# Nanobody variants against a Bacteroides HipA N-terminal domain protein

This site on a HipA N-terminal domain-containing protein from Bacteroides sets hydrophobic helical side chains beside loops with exposed backbone and charged groups. A nanobody has to cover the greasy surface without burying polar atoms unpaired. All structures and binding outcomes here are predictions from a modelled interface, not measurements.

Target sequence: MRELKIFCNHIYAGLLTEHSKQEYTFCYDDGYFINPSLPAISLTLSKSHQSYTSQYLFPFFTNLLPEGANKKIFCRLCKINEEDYFSILSALEIKDMLRS

Starting nanobody: EVQLVESGGGLVQPGGSLTLSCAASGSTLEFNVMAWYRQAPGKKRELVAGIQYAGITNYMDSVKGRFTISRDNAKNSVYLQMNSLRAEDTAVYYCTALYYDRRGRGFYQYWGQGTLVTVSS

A model of the two together, with the target as the first chain:
């Protein structure tokens, strides 16, 4: 089980958890969830639900990752399996969802 | 313009030690990973060691326990401490650094000129 704390505009938004290679959850922090002034981290992970479950890493996160030759170079340098998207996401330190 | 400058190579006897240094200049980029490669005459270039920004390291099997990679993020520098050197460690050692542009989902990769390490009795 692996976890990644997710921030939005430097504010803790929730926890992304890999329970297994076939089970992922994202859960909004309680305070973040109930605060109407704080935005959802994405349109597909809206605050209409506090918790989301998926068989695969949520597309919102995977769409932030390198592809093709760029992925190969990074994974070789870090000795990360190219199919281990959670490791790639974590190693790139993509955890604050709002960029200026 | 980013430039990687290696130093610390030289001639050393078997069983000896060397420290390689590599400093990035011309930029304030925070490199996602810095690494050392080496290439001996007539051989393929091979990854020796890598280190992530957060300090997570990896090594090729033949250098584990003998080589230590480290980085100083404030100085944009990476180091390779090489102990218990063997003749097979003779090679040109190259520093490389990788920066991920999240906006374009692309890497910028930079290479040093190389520094020669010769292990000879």
């Amino acid at each position: 089980m692996r976890e990644l704390k997710i921030f939005c505009n430097h504010i803790y938004a929730g926890l992304l958890t890999e329970h297994s290679k076939q089970e992922y959850t994202f859960c909004y922090d309680d305070g973040y969830f109930i605060n109407p002034s704080l935005p959802a981290i994405s349109l597909t992970l809206s605050k209409s639900h506090q918790s989301y479950t998926s068989q695969y890493l949520f597309p919102f996160f995977t769409n932030l990752l390198p592809e093709g030759a760029n992925k190969k170079i990074f994974c070789r340098l870090c000795k990360i399996n190219e199919e281990d998207y959670f490791s790639i996401l974590s190693a790139l330190e993509i955890k604050d969802m709002l960029r200026s | 313009e980013v430039q990687l400058v290696e130093s610390g190579g030289g001639l050393v006897q078997p069983g000896g030690s060397l420290t390689l240094s590599c400093a990035a200049s011309g930029s304030t980029l925070e490199f996602n990973v810095m690494a050392w490669y080496r290439q001996a005459p007539g051989k393929k270039r091979e990854l020796v060691a890598g280190i992530q920004y957060a300090g997570i390291t990896n090594y090729m099997d033949s250098v584990k326990g003998r080589f230590t990679i480290s980085r100083d993020n404030a100085k944009n520098s990476v180091y390779l401490q090489m102990n218990s050197l063997r003749a097979e460690d003779t090679a040109v050692y190259y520093c490389t650094a990788l920066y991920y542009d999240r906006r374009g989902r692309g890497f910028y990769q930079y290479w040093g000129q190389g520094t020669l390490v010769t292990v000879s009795s």

Residues are numbered sequentially along each chain, not by an antibody scheme. Every change is in the binder.

## 1. R102Y, F107L and Q109E

In CDR3, R102 lies against target L64 and I94 and hydrogen-bonds to the D96 backbone. F107 covers target P66, N70, F74 and L92, while Q109 grazes target I73.

The variant is expected to be a stronger binder, and all three changes carry forward. Y102 keeps arginine's contacts, L107 meets target N70 and I73, and E109 has no steady partner. Elsewhere, binder A35, Q52 and Y100 gain contacts with target L77, A91 and the L65 backbone, respectively. No single change can take the credit.

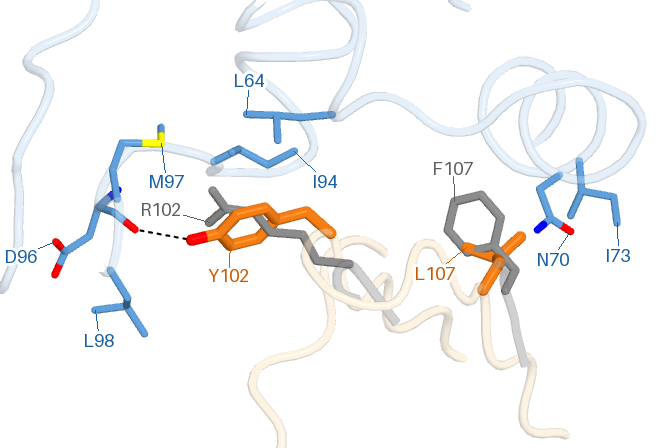
R102Y and F107L near target L64, N70, I73, I94 and D96, with old side chains gray, new ones orange and target residues blue. Throughout, dashed lines are the polar contacts of just the one model drawn; the text counts only contacts that most of the models share.

## 2. V33W, R105K and L107S

V33 in CDR1 sits against target F74, L77 and C78. In CDR3, R105 bonds to the target's N63 backbone and E67 carboxylate, and L107 touches target N70 and I73.

The combination is predicted to be very harmful, and the model cannot place the binder reliably. Tryptophan may crowd the helix while serine gives up nonpolar contact.

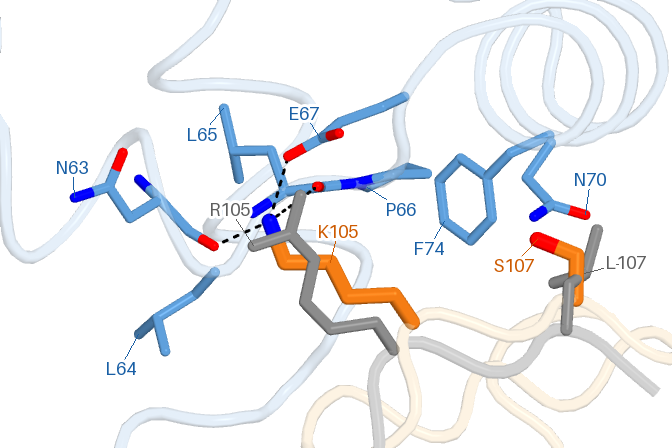
R105K and L107S near target N63, E67, N70 and F74.

## 3. A35F

A35 in CDR1 touches target L77. The change is expected to hurt. F35 still reaches that leucine, but binder V33 and Y37 lose it, and binder Q52 loses target C78. The ring probably props its neighbours away from the helix.

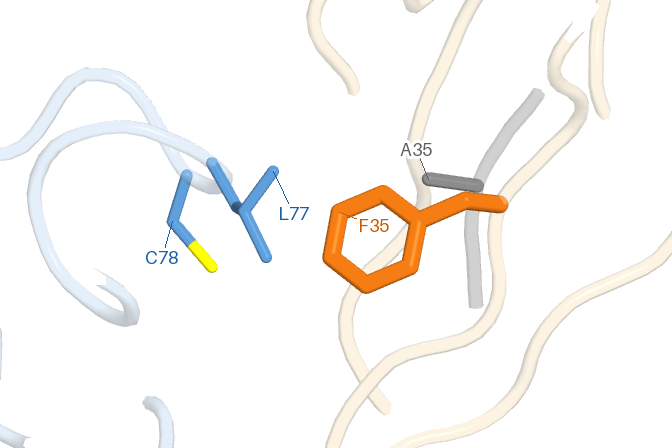
A35F beside target L77 and C78.

## 4. N32R

N32 in CDR1 rests on target L92 and hydrogen-bonds to its backbone. By the model, this variant is less likely to bind. Arginine keeps both interactions, so the contacts do not explain the loss.

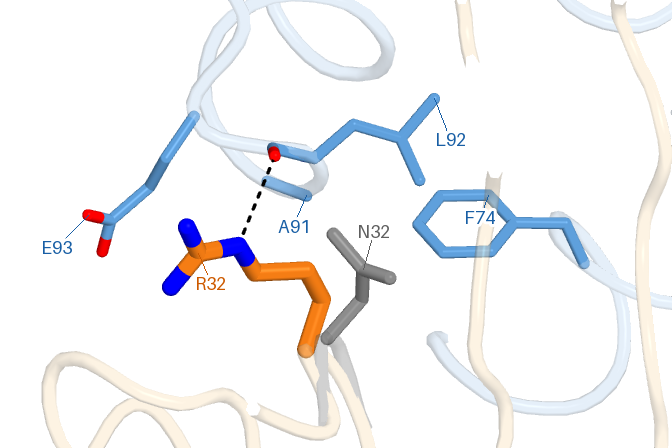
N32R near target F74, A91, L92 and E93.

## 5. R105S

R105 forms a salt bridge with target E67 and a hydrogen bond to the N63 backbone. The change is predicted to be neutral and is not kept. Serine loses both bonds and only brushes target N70. Those interactions may return little more than the cost of displacing water from them.

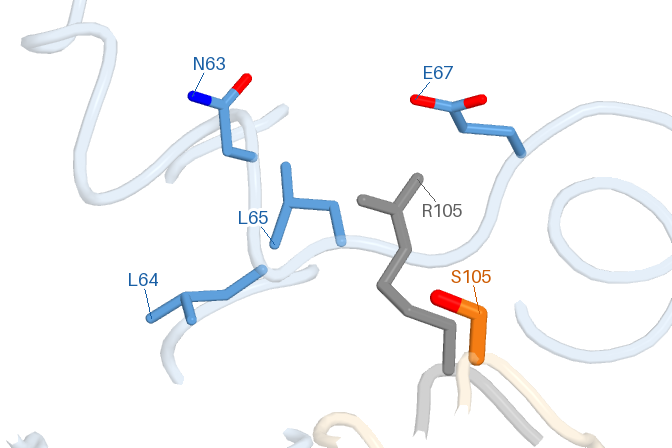
R105S beside target N63, L64, L65 and E67.

## 6. N32T

Threonine replaces the asparagine that touches target L92 and bonds to its backbone. This is predicted to be harmless, though N32 stays. T32 retains the packing without the hydrogen bond, suggesting that the bond is dispensable for a compact residue here.

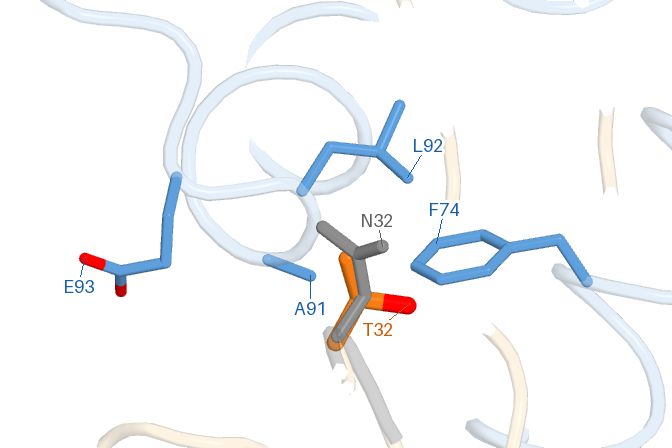
N32T near target F74, A91, L92 and E93.

## 7. L107F

L107, against target N70 and I73, returns to phenylalanine. The change is predicted to be beneficial and joins the best design so far. F107 has the same partners, and binder Y100 loses its bond to the target L65 backbone. The broader ring may fit the helix more closely, although the contacts alone do not explain the gain.

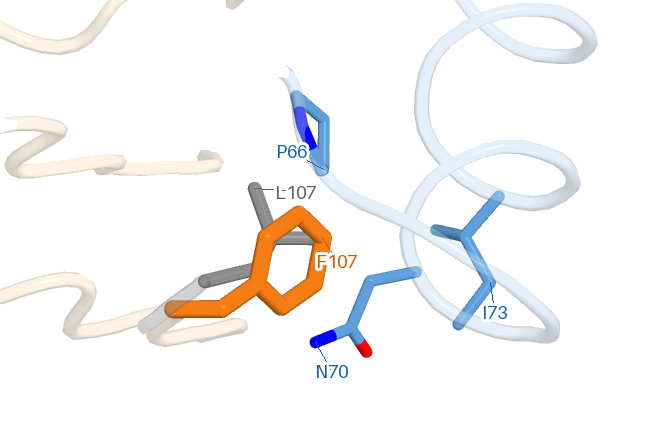
L107F beside target P66, N70 and I73.

## 8. Q52M, I56T and F107L

In CDR2, Q52 touches target C78 and A91, while I56 has no steady partner. F107 lies on target N70 and I73.

This variant is expected to be a weaker binder. Contacts at all three positions are unchanged, and binder Y100 regains its bond to target L65. Losing the ring is a likely contributor, given variant 7, but the CDR2 changes may also matter.

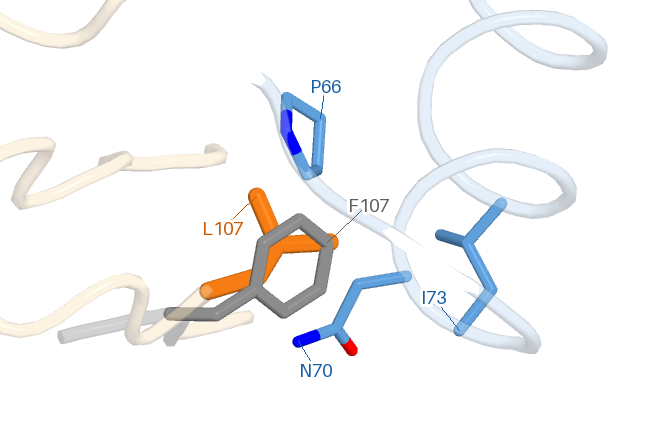
F107L beside target P66, N70 and I73.

## 9. Y100D, F107Y and E109R

Y100 in CDR3 nestles among target L64, L65, P66, L92 and I94, hydrogen-bonding to the L64 backbone. F107 meets target N70 and I73, and E109 skims the latter.

The set is predicted to be strongly deleterious, with no dependable bound structure. Placing aspartate's charge among hydrophobic residues is a plausible cause, though it is not isolated.

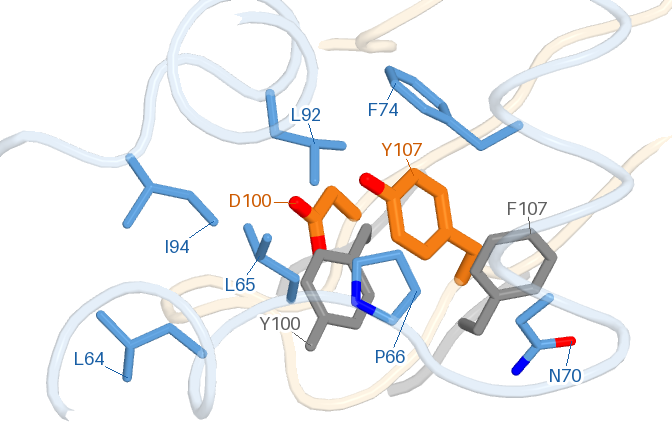
F107Y and Y100D laid onto the earlier design's pose, near target L64, P66, N70, L92 and I94.

## 10. V33F, N58E and R103F

V33 contacts target F74, L77 and C78. N58 in CDR2 bonds to the target's L77 backbone and touches its K79, while R103 in CDR3 rests on target L98.

The model makes this variant much less likely to bind. F33 loses target F74, E58 trades the backbone bond for a salt bridge with target K79, and F103 keeps its partner. Other contacts shift both ways, with binder L47 and L98 losing their respective contacts to target L77 and F74. Extra bulk at 33 may unseat the helix, and the new charge pair does not appear to compensate.

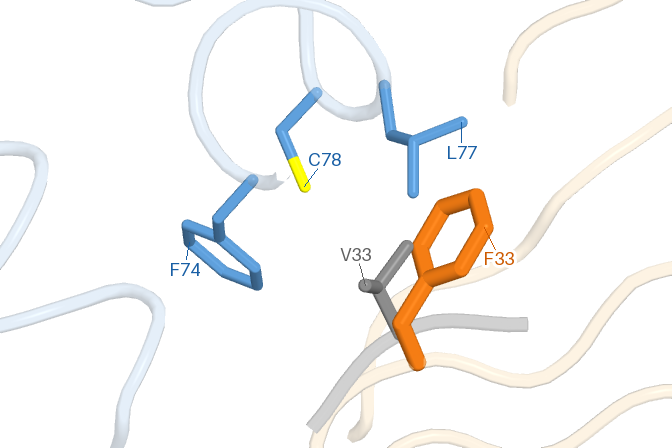
V33F beside target F74, L77 and C78.

## 11. Y100L

Y100 spans target L64, L65, P66, L92 and I94 and bonds to the L64 backbone. Leucine is expected to hurt badly. It retains only target L92, while binder N32 loses its packing there and R105 its salt bridge. Binder N58 gains target C78. Hydrophobicity alone seems insufficient: tyrosine probably supplies both the reach to span this patch and a hydroxyl for its backbone.

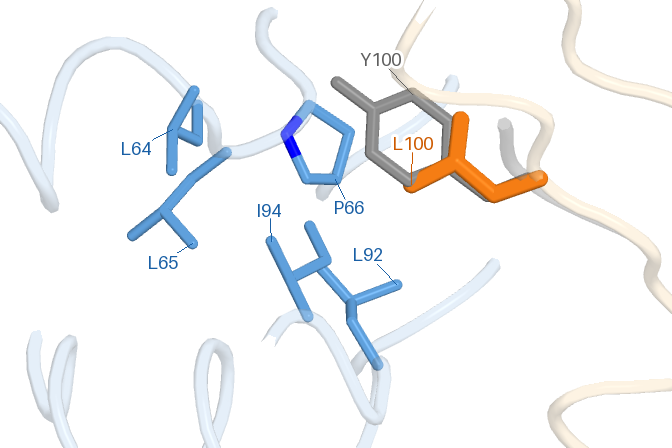
Y100L among target L64, L65, P66, L92 and I94.

## 12. Q52F

Q52 lies against target C78 and A91. The variant is expected to be a much weaker binder, and no reliable complex emerges. A rigid ring may not fit where flexible glutamine and methionine both maintain contact.

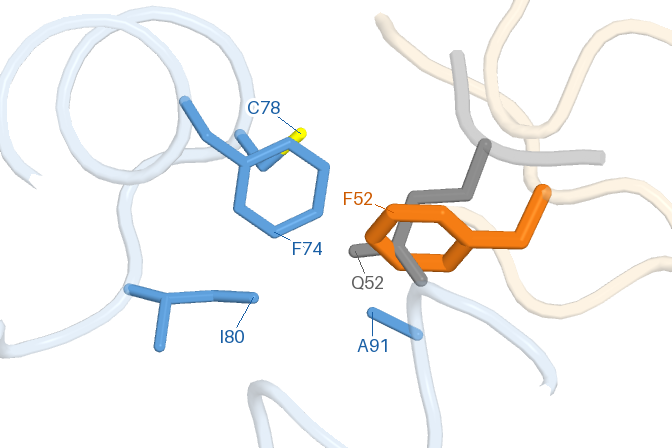
Q52F near target F74, C78, I80 and A91.

## 13. Y102A, F107R and E109D

Y102 touches target L64 and I94 and bonds to the D96 backbone. F107 covers target N70 and I73, with E109 at the edge of the latter.

Together the changes are predicted to be very harmful, leaving the binder's position uncertain. Removing two aromatic rings probably strips away nonpolar packing, but the individual costs are unknown.

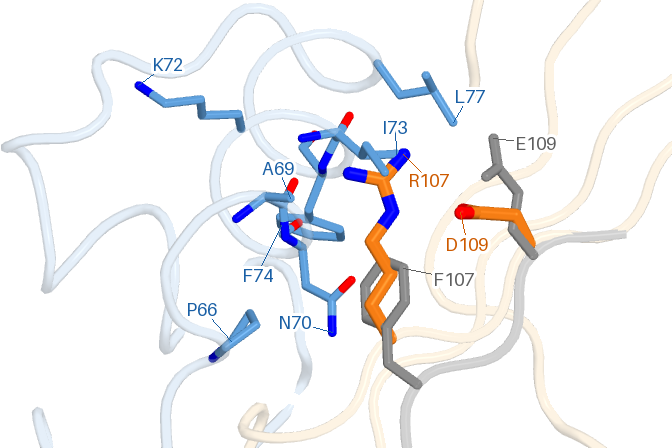
F107R and E109D laid onto the earlier design's pose, near target P66, N70, I73 and F74.

## 14. E30S, Q52M and F107L

E30 in CDR1 has no lasting target contact. Q52 meets target C78 and A91, and F107 meets target N70 and I73.

By the model, the variant is far less likely to bind. These positions keep their contact patterns, while binder Y53 gains target E93 and Y100 bonds to the target L65 backbone. The loss exceeds that of variant 8, which has I56T instead of E30S, and the contacts do not say why.

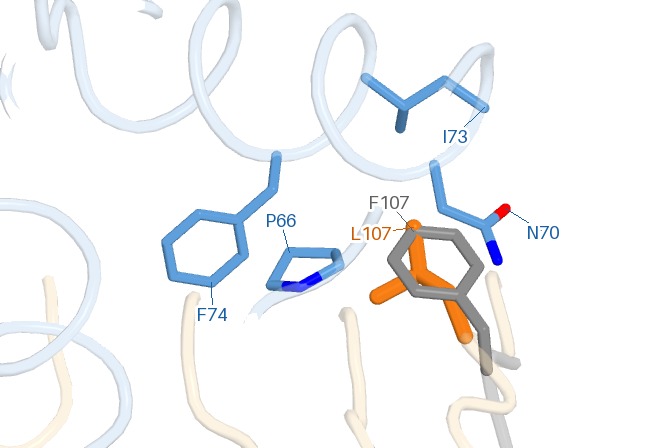
F107L near target P66, N70, I73 and F74.

## 15. Y102R

Y102, touching target L64 and I94 and bonded to the D96 backbone, returns to arginine. This is predicted to be neutral, and tyrosine stays. R102 keeps target I94 and D96. Binder F107 gains contacts as Y100 and R103 lose some, so the shifts may cancel. With variant 7, this hints that Q109E contributes to the predicted gain in variant 1, although it is not tested alone.

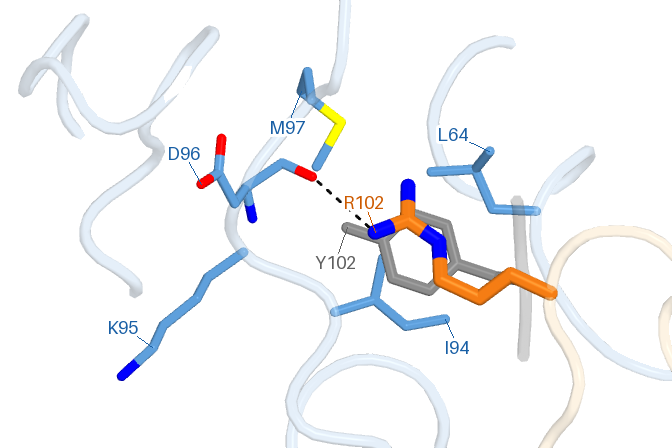
Y102R near target L64, I94 and D96.

## 16. L98V

Binder L98 in CDR3 presses against target F74 and L77. Valine is predicted to be helpful and is carried forward. It keeps only target L77, but binder N32 and F107 now reach target F74, and E109 settles on target I73. Binder Y102 loses target L64. The shorter side chain may let its neighbours close in on the helix.

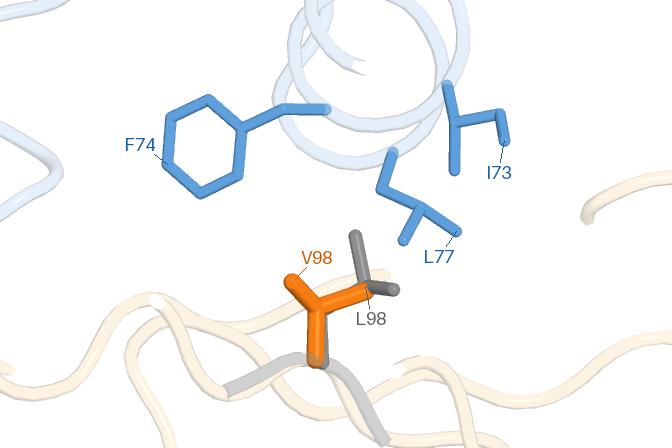
L98V beside target I73, F74 and L77.

## 17. N32R, V98T and F107A

N32 contacts target F74 and L92, V98 touches target L77, and F107 spans target P66, N70, I73 and F74.

The combination is expected to hurt greatly and yields no trustworthy binding geometry. N32R is already unfavourable alone in variant 4. A hydroxyl beside leucine and the loss of the ring plausibly add to the cost.

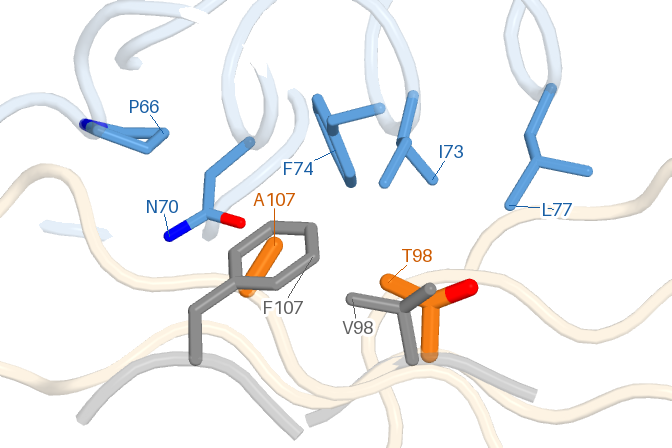
F107A and V98T laid onto the earlier design's pose, near target P66, N70, I73, F74 and L77.

## 18. E109L

E109 rests against target I73. Leucine is predicted to be highly deleterious, and the model finds no convincing placement. Local contacts do not explain this, since leucine would ordinarily suit isoleucine. A polar residue may be needed to support the shape or solvation of CDR3.

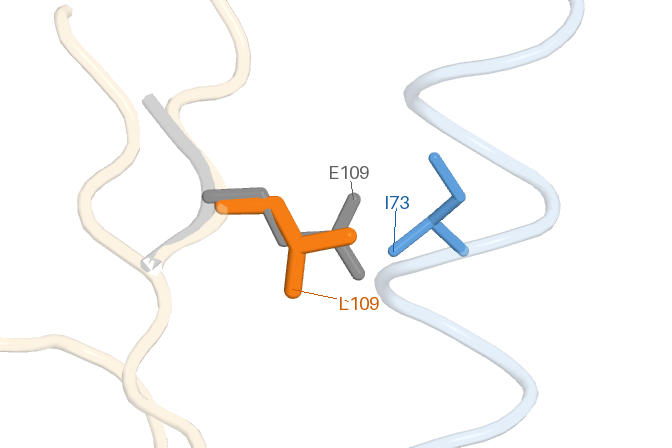
E109L laid onto the earlier design's pose, beside target I73.

## What the predictions favor

The best design overall is variant 16, which carries L98V, R102Y and Q109E and is expected to be a much stronger binder than the start.

Final nanobody: EVQLVESGGGLVQPGGSLTLSCAASGSTLEFNVMAWYRQAPGKKRELVAGIQYAGITNYMDSVKGRFTISRDNAKNSVYLQMNSLRAEDTAVYYCTAVYYDYRGRGFYEYWGQGTLVTVSS

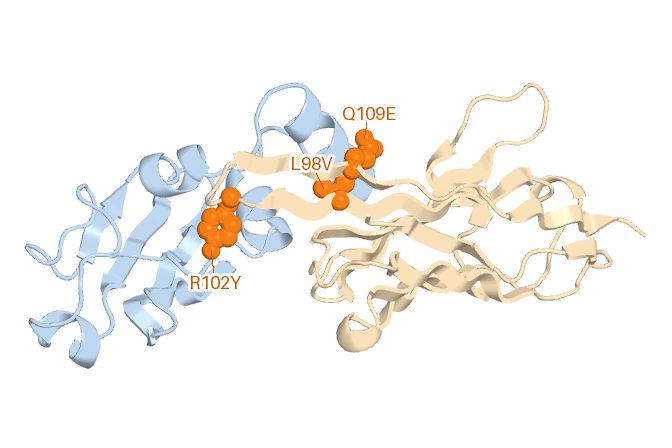
The final complex, with the target pale blue, the binder pale orange and side chains that differ from the start as orange spheres.

The predictions favor two aromatic anchors in CDR3: tyrosine at 100, bridging the target's L64–P66 loop to its L92 and I94, and phenylalanine at 107, against target N70, I73 and F74. Around target L77 they favor compact side chains at binder V33, A35 and V98, flanked by framework Y37 and L47. Binder N58 and Y59 add hydrogen bonds at the end of that helix.

Glutamine is favored at binder position 52 and glutamate at 109. There is more freedom at 32 (asparagine or threonine), 102 (tyrosine or arginine) and 105 (arginine or serine). The predictions argue against rings at 35, 52 and probably 33, arginine at 32, and leucine at 100, 107 or 109.